A tryptophan at the very end of the chain marks one edge of the binding site on this target, an Smr domain-containing protein from the Bacteroidota/Chlorobiota group. The binder is a nanobody. Every structure and binding outcome here is a computed prediction, not a measurement.

Target sequence: MPGPKIKDDGSMVTLDLHGLRVDDAIEVTYDTLRLAQDRGRASLKVIHGSSTSGAGRRTIKSALYRLLDRGMLVGGHVHVMKQRSYFTLSLDLTASTDPTPIRLLDVW

Starting nanobody: EVQLVESGGGLVQPGGSLTLSCAASGFPVILVSMAWYRQAPGKKRELVAAIEISGDTEYMDSVKGRFTISRDNAKNSVYLQMNSLRAEDTAVYYCARERRARDEYLSWGQGTLVTVSS

In silico complex, binder last:
């Protein structure tokens, strides 16, 4: 099975979670977030799809939004822009920039 | 930096119980897959129990009904409750963070020895 897709232009990291199990999507999102912070990226875009979940069923979107709302993925100081099929985190730029691109094997 | 510190091992008689603890630092245990492994002398390390982010658990066949994996978010810890212990459970037990999609260990601790002997 193909894994997630990742792009890193040195400023924004884009993580596409299409097709993953929900638990795999959560874990790779956490690892990608930590590495984006460590390498001084300005933002992380997480593509989760618009999902048709009903009440009581977990989707990638519903699981990630639950974590965001509970402050379990990022602290309350981190700006989150939510859209239908993705969200973007504005990251704190206090870490030194490491230009080494974040690759799939770093987080998957 | 990531650290996993196991504790709670010891000497116990067959039929006894032990609770193993794993204190994690550097990552939240509830956002990753966590597992207990064991290694007996001269044998390969084997998966004992795993807990996914969802809370779903998996156990090796020989420990089902006797062992329970759990976690505590407040203490950032993972536990293994071991009941009805048998001589064949004697091993060094390791707490591990693993990537289930790749079936590999990402980090683990130093281990804690469990000896089940008359």
């Amino acid at each position: 099975m193909p894994g997630p897709k990742i792009k890193d232009d040195g400023s924004m990291v884009t993580l596409d979670l299409h097709g993953l199990r929900v638990d795999d999507a959560i874990e790779v999102t956490y690892d990608t977030l930590r590495l984006a912070q460590d390498r001084g990226r300005a933002s992380l875009k997480v593509i989760h799809g618009s999902s048709t979940s009903g009440a009581g069923r977990r989707t990638i979107k519903s699981a990630l939004y639950r974590l965001l709302d509970r402050g379990m993925l990022v602290g309350g100081h981190v700006h989150v822009m939510k859209q239908r099929s993705y969200f973007t985190l504005s990251l704190d730029l206090t870490a030194s920039t490491d230009p080494t691109p974040i690759r799939l094997l770093d987080v998957w | 930096e990531v650290q996993l510190v196991e504790s709670g091992g010891g000497l116990v008689q067959p039929g006894g119980s032990l609770t193993l603890s794993c204190a994690a630092s550097g990552f939240p245990v509830i956002l990753v897959s966590m597992a207990w492994y064991r290694q007996a002398p001269g044998k390969k390390r084997e998966l004992v129990a795993a807990i996914e982010i969802s809370g779903d658990t998996e156990y090796m066949d020989s420990v089902k009904g006797r062992f329970t994996i759990s976690r505590d978010n407040a203490k950032n810890s993972v536990y293994l409750q071991m009941n009805s212990l048998r001589a064949e459970d004697t091993a060094v037990y390791y707490c591990a963070r693993e990537r289930r999609a790749r079936d590999e260990y990402l980090s683990w601790g130093q281990g804690t020895l469990v000896t089940v002997s008359s």

Numbering runs sequentially along each chain, not by an antibody scheme. At the start, the binder's CDR1 loop lies against target E27, Y30, L67 and M72. CDR2 meets target R21, D23, I26 and E27, while CDR3 reaches target E27, D31 and that last tryptophan, W108. Each candidate makes one or two swaps in the current lead, the best design so far, and is compared with it.

## Candidate 1

Binder R102 rests on target W108 and hydrogen-bonds to its backbone, while binder E104 has no steady partner. Is predicted binding preserved, improved, or reduced following R102V and E104R?

Improved, and both swaps carry forward. V102 only grazes target L105, but R104 bonds to that residue's backbone and forms a salt bridge with target D106, whose backbone also gains a bond from binder Y105. The new charge pair may explain the gain, though the swaps act together here.

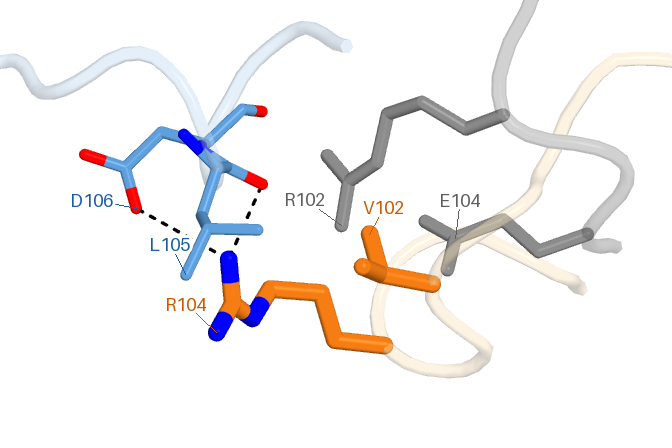
R102V and E104R near target L105 and D106, with the old binder laid onto the new pose, old side chains gray, new ones orange and target residues blue. Only one of the repeated predictions is pictured each time, with dashes for its possible hydrogen bonds; a bond that most other predictions lack is treated as absent in the text.

## Candidate 2

In CDR2, I53 sits against target D23, I26 and E27, and S54 hydrogen-bonds to target D23. Do I53K and S54E weaken the interaction?

Yes, they are predicted to weaken it greatly, and the lead stands. No reliable binding pose emerges. Glutamate may repel target D23, and lysine may suit target I26 poorly.

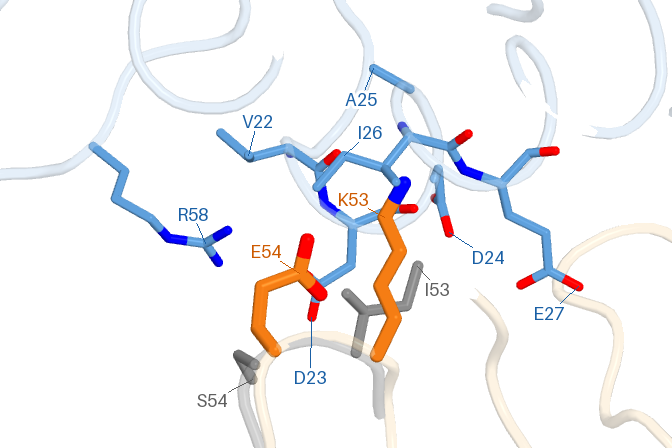
I53K and S54E laid onto the earlier pose, near target D23, I26 and E27.

## Candidate 3

Binder L31 nestles among target Y30, L67 and L73. Binder E52 pairs with target R21 but lies near the like-charged D23. Would you expect L31Y and E52D to help the binder engage?

No, they should severely hinder engagement, and both are dropped. The complex cannot be modelled with confidence. Tyrosine may crowd the hydrophobic patch, or the shorter aspartate may miss target R21.

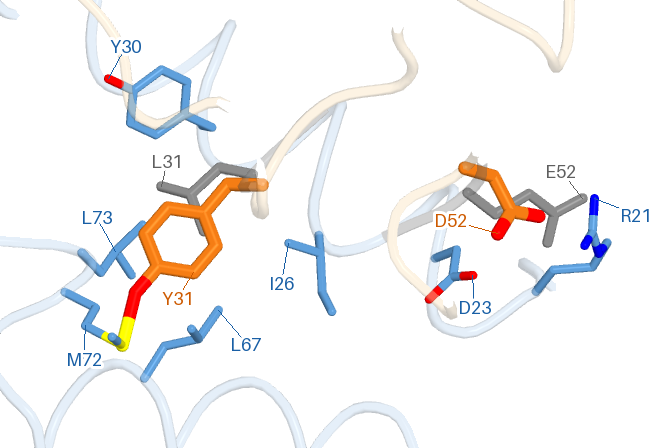
L31Y and E52D with target R21, D23, Y30 and L67.

## Candidate 4

In the current lead, R99 of CDR3 lies against target E27 and W108. Suppose R99W were introduced. What would happen to binding?

It is predicted to weaken sharply, so arginine stays. W99 touches the same two residues, but binder R104 loses its salt bridge to target D106. A rigid, neutral ring probably suits this acidic neighbourhood less than a flexible, positive side chain.

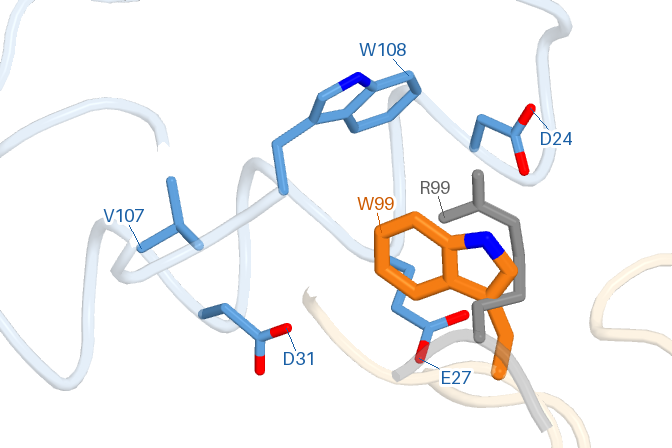
R99W with target E27, D31 and W108.

## Candidate 5

Binder R97 forms salt bridges with E27 and D31, a turn apart on a target helix. Is R97Q a gain or a loss for binding, in your view?

Seemingly a large loss, as computed, and it is discarded. No dependable pose is found. Glutamine can hydrogen-bond but has no charge, which suggests that these acids need a positive partner.

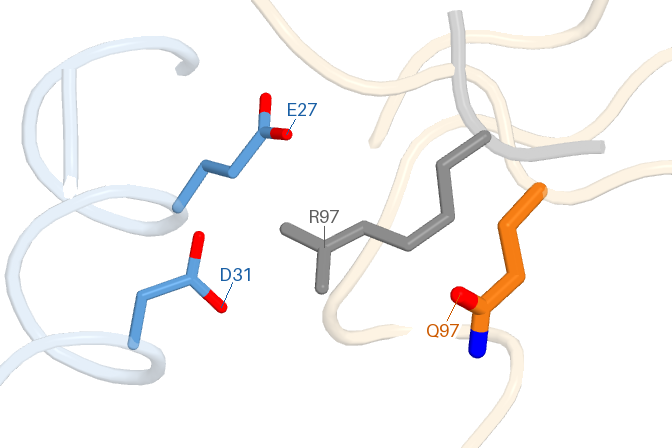
R97Q with target E27 and D31.

## Candidate 6

Binder E52 faces both attraction to target R21 and repulsion from target D23. Would you expect E52N to loosen the binder's hold?

Yes, the modelled hold loosens, and glutamate stays. N52 merely brushes target D23. Binder S54 gains a hydrogen bond to target R58, but CDR3 loses its bonds to target L105 and D106. The bridge to target R21 appears to be worth the nearby repulsion.

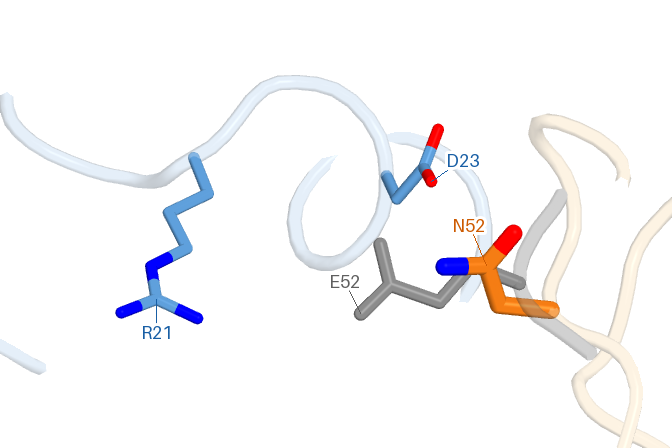
E52N with target R21 and D23.

## Candidate 7

Binder L31 contacts target Y30, L67 and L73, while binder Y105 leans on target D106 and bonds to its backbone. Is predicted binding preserved, improved, or reduced following L31G and Y105F?

Greatly reduced, so neither is kept. The binder's placement becomes uncertain. Glycine removes the side chain covering the hydrophobic patch and phenylalanine removes a hydroxyl; either loss could contribute.

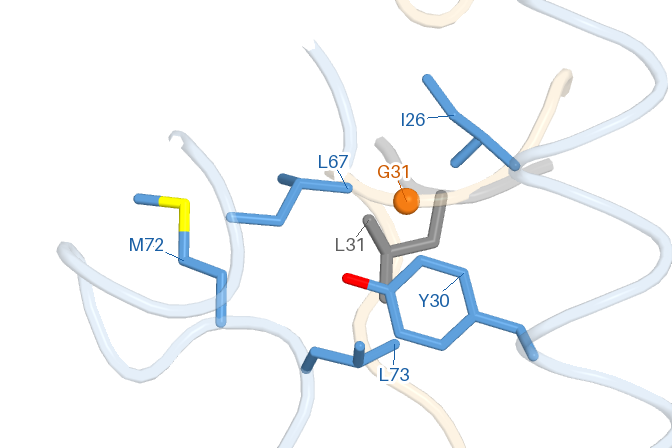
L31G with target Y30, L67 and L73.

## Candidate 8

Binder V32 touches target E27, and binder R104 holds target L105 and D106. Do V32P and R104E weaken the interaction?

Yes, the predicted interaction is far weaker, and the lead is unchanged. With no trustworthy pose, the reasons are tentative: proline may distort CDR1, and glutamate would face a like charge in target D106.

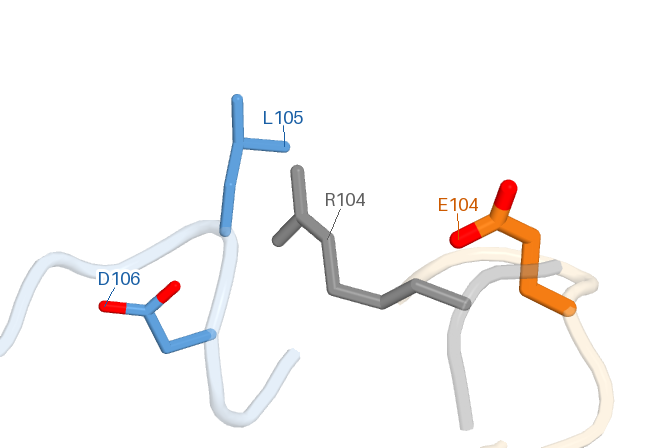
R104E laid onto the earlier pose, beside target L105 and D106.

## Candidate 9

Binder E98 has no steady target contact, whereas binder Y105 touches and hydrogen-bonds to target D106. Would you expect E98K and Y105A to help the binder engage?

Yes, they are predicted to help, and this becomes the current lead. K98 only skims target E27, and A105 has no lasting contact. Elsewhere, binder R99 gains salt bridges to target E27 and D31, and binder R100 to target D24. Binder R104 releases target L105 and D106, and binder S33 loses its backbone bond to target E27. Together, the swaps seem to redirect a more positive CDR3 toward the acidic helix.

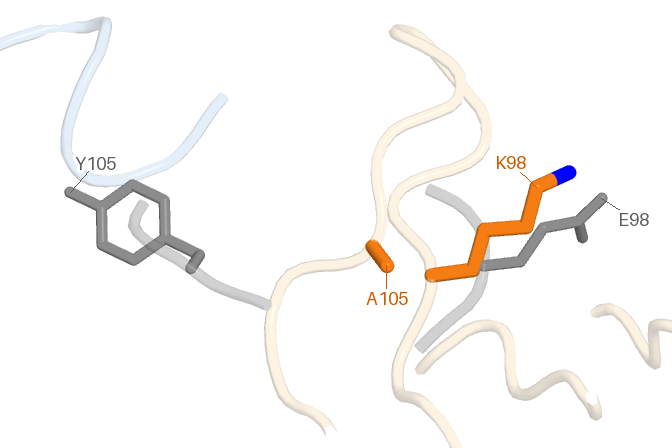
E98K and Y105A, with the old binder laid onto the new pose.

## Candidate 10

Binder V102 now just reaches target W108. Suppose V102R restored the original arginine. What would happen to binding?

It would be expected to weaken, so valine stays. R102 settles against target W108, and binder G26 gains a backbone hydrogen bond to target R34. These added contacts do not explain the decline.

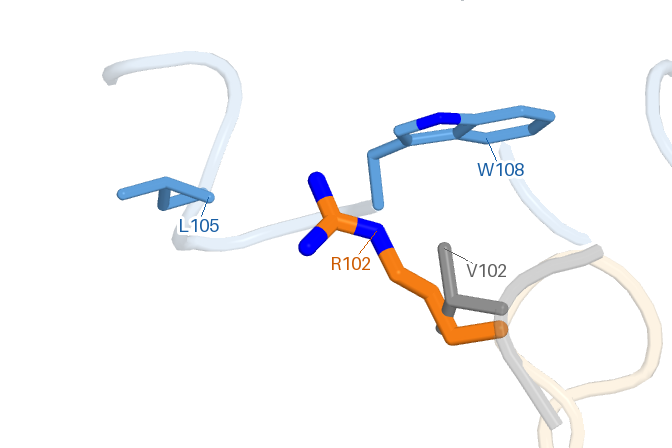
V102R with target L105 and W108.

## Candidate 11

Binder F27 rests on target Y30, and binder R97 bridges target E27 and D31. Is F27L with R97Y a gain or a loss for binding?

A heavy predicted loss, and both are set aside. No convincing pose remains. Removing the charge at binder position 97 could suffice, as R97Q suggests, although losing the CDR1 ring may also matter.

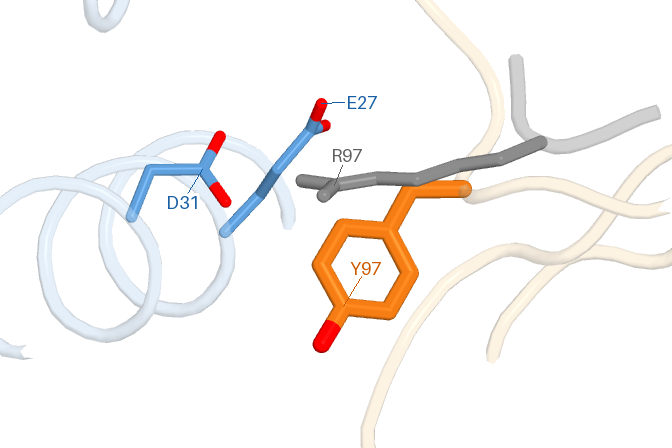
R97Y with target E27 and D31.

## Candidate 12

Binder L31 sits on target Y30 and L67, and binder R104 now bonds to the backbone of target W108. Would you expect L31V and R104L to loosen the hold?

Yes, the computed hold loosens, and the lead stands. V31 keeps both partners, while L104 gives up the bond and only grazes target D31. Binder S33 regains its backbone bond to target E27. Valine's shorter reach or the missing arginine could be responsible.

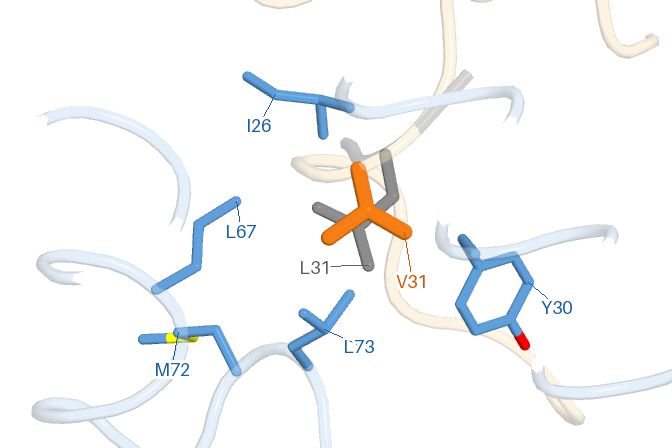
L31V with target I26, Y30 and L67.

## Candidate 13

In CDR1, V32 presses on target E27, which binder S33 touches only lightly. Is predicted binding preserved, improved, or reduced following V32L and S33R?

Sharply reduced, and neither carries forward. The binder cannot be placed reliably. Although arginine complements the acid in charge, there may be too little room here for larger side chains.

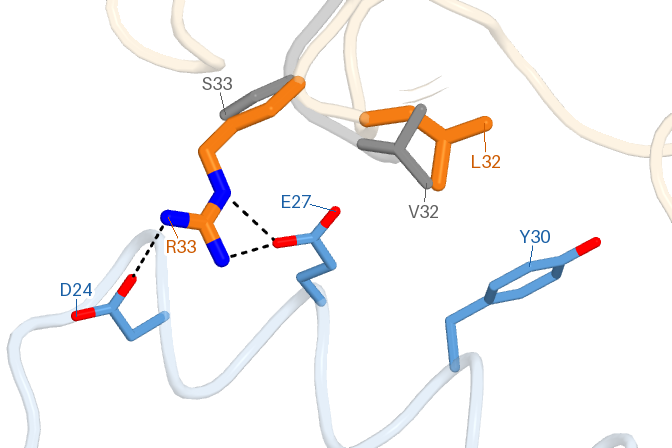
V32L and S33R with target D24, E27 and Y30.

## Candidate 14

Binder V32 lies against target E27, and binder R104 bonds to the backbone of target W108. Do V32W and R104S weaken the interaction?

Yes, by a wide predicted margin, so both are dropped. No credible pose results. Tryptophan may collide with the helix, while serine lacks arginine's reach and charge.

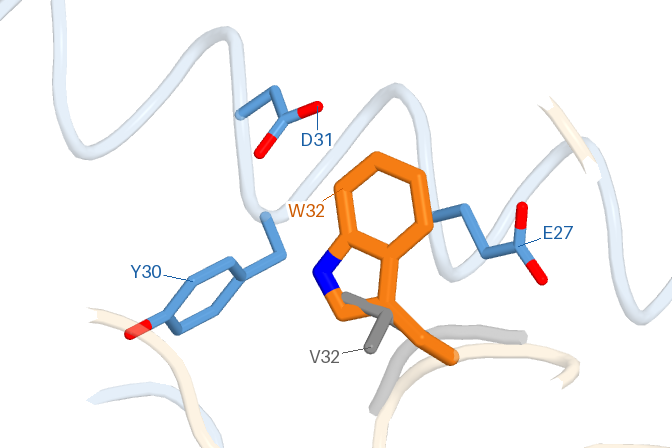
V32W with target E27, Y30 and D31.

## Candidate 15

Binder V102 brushes target W108, whose backbone is held by binder R104. Would you expect V102I and R104Y to help the binder engage?

No, they are expected to hinder it, and the lead stays. Neither new residue finds a steady partner. Binder R99 loses its bridge to target E27 and its contact with W108, although binder R100 takes up the tryptophan and binder S33 bonds to the glutamate. The cost may lie in this rearrangement of CDR3.

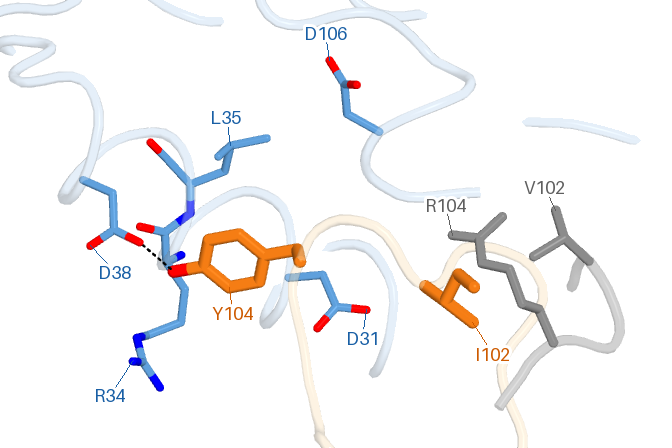
V102I and R104Y near target D31, R34 and D106, with the old binder laid onto the new pose.

## Candidate 16

Binder I53 contacts target I26 and the flanking acids D23 and E27. Suppose I53R were introduced. What would happen to binding?

It is predicted to fall steeply, and the swap is rejected. The pose is left unresolved. Like the earlier lysine candidate, this suggests that a long, charged side chain fits poorly against target I26, despite the acids nearby.

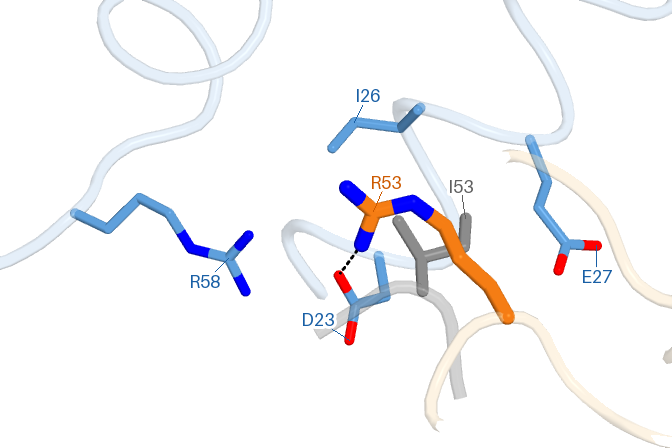
I53R with target D23, I26, E27 and R58.

## Candidate 17

Binder I53 still lies across target D23, I26 and E27. Is I53P a gain or a loss for binding, in your view?

Seemingly a gain, as modelled, and it becomes the current lead. P53 keeps contact with target D23 and I26. Binder L31 now reaches target I26 too, and binder E52 rests on target D23, though binder D56 also brings a like charge near that acid. The compact, nonpolar ring may shape CDR2 so that its neighbours sit closer.

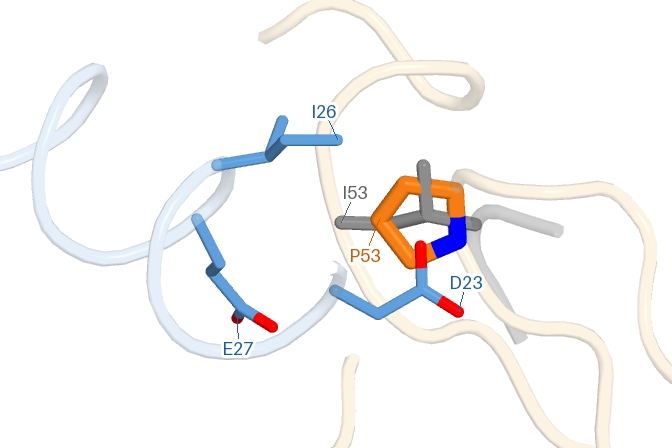
I53P with target D23, I26 and E27.

## Candidate 18

Binder G26 scarcely meets target Y30, while binder L31 spans target I26, Y30 and L67. Would you expect G26F and L31I to loosen the hold?

Yes, the predicted hold loosens, and neither is kept. F26 still only grazes target Y30, and I31 loses target I26. Target E27 gains contacts with binder S33 and P53 but loses binder V32 and the salt bridge from binder R97. Isoleucine's different branching may shift CDR1, though its effect cannot be separated from that of G26F.

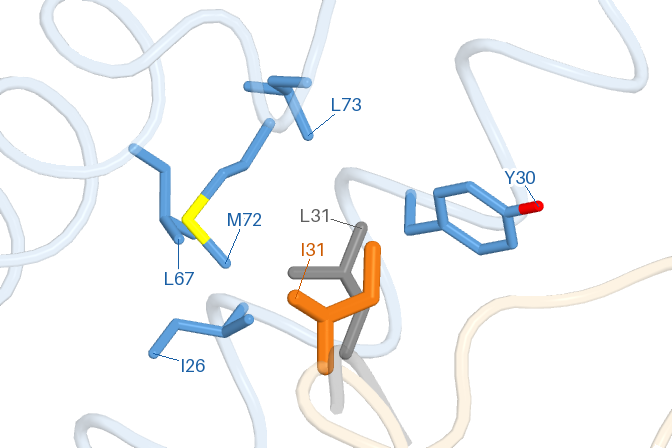
L31I with target I26, Y30 and L67.

## What the predictions favor

The best design overall is candidate 17, carrying I53P, E98K, R102V, E104R and Y105A. Its predicted binding is far better than the starting design's, and its interface is modelled with confidence.

Final nanobody: EVQLVESGGGLVQPGGSLTLSCAASGFPVILVSMAWYRQAPGKKRELVAAIEPSGDTEYMDSVKGRFTISRDNAKNSVYLQMNSLRAEDTAVYYCARKRRAVDRALSWGQGTLVTVSS

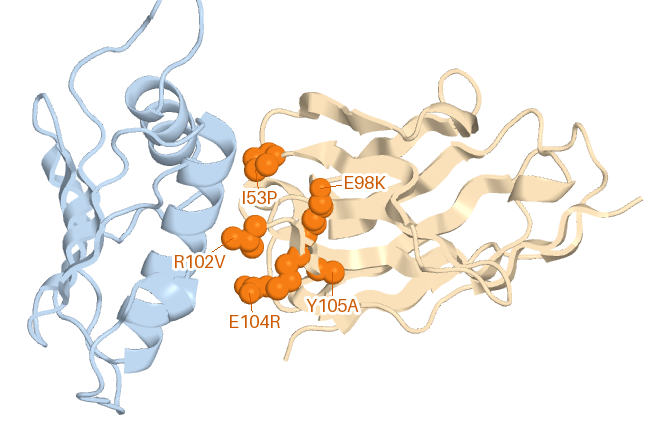
The final complex, with the target pale blue, the binder pale orange and side chains that differ from the start as orange spheres.

The predictions favor positive charge in CDR3 facing the acidic helix. Binder R97 and R99 both pair with target E27 and D31, and binder R100 with target D24. Single swaps at binder positions 97 and 99 are very costly. Binder R99 and A101 also cover target W108, while valine does better than arginine at binder position 102.

The hydrophobic patch appears to want a close nonpolar fit. Binder F27 and P28 meet target Y30, binder I30 meets target M72, and binder L31 spans target I26, Y30 and L67. Every candidate replacing binder L31 or V32 does worse, though each carries a second swap. In CDR2, the favored arrangement is glutamate at 52 for target R21, compact proline at 53 against target I26, and serine at 54 bonding to target D23.

The predictions argue against neutralizing binder E52, R97 or R99, against long charged side chains at binder position 53 and, less certainly, against added bulk at binder positions 31 to 33. A nearby target acid seems to reward a positive side chain only where there is room for it.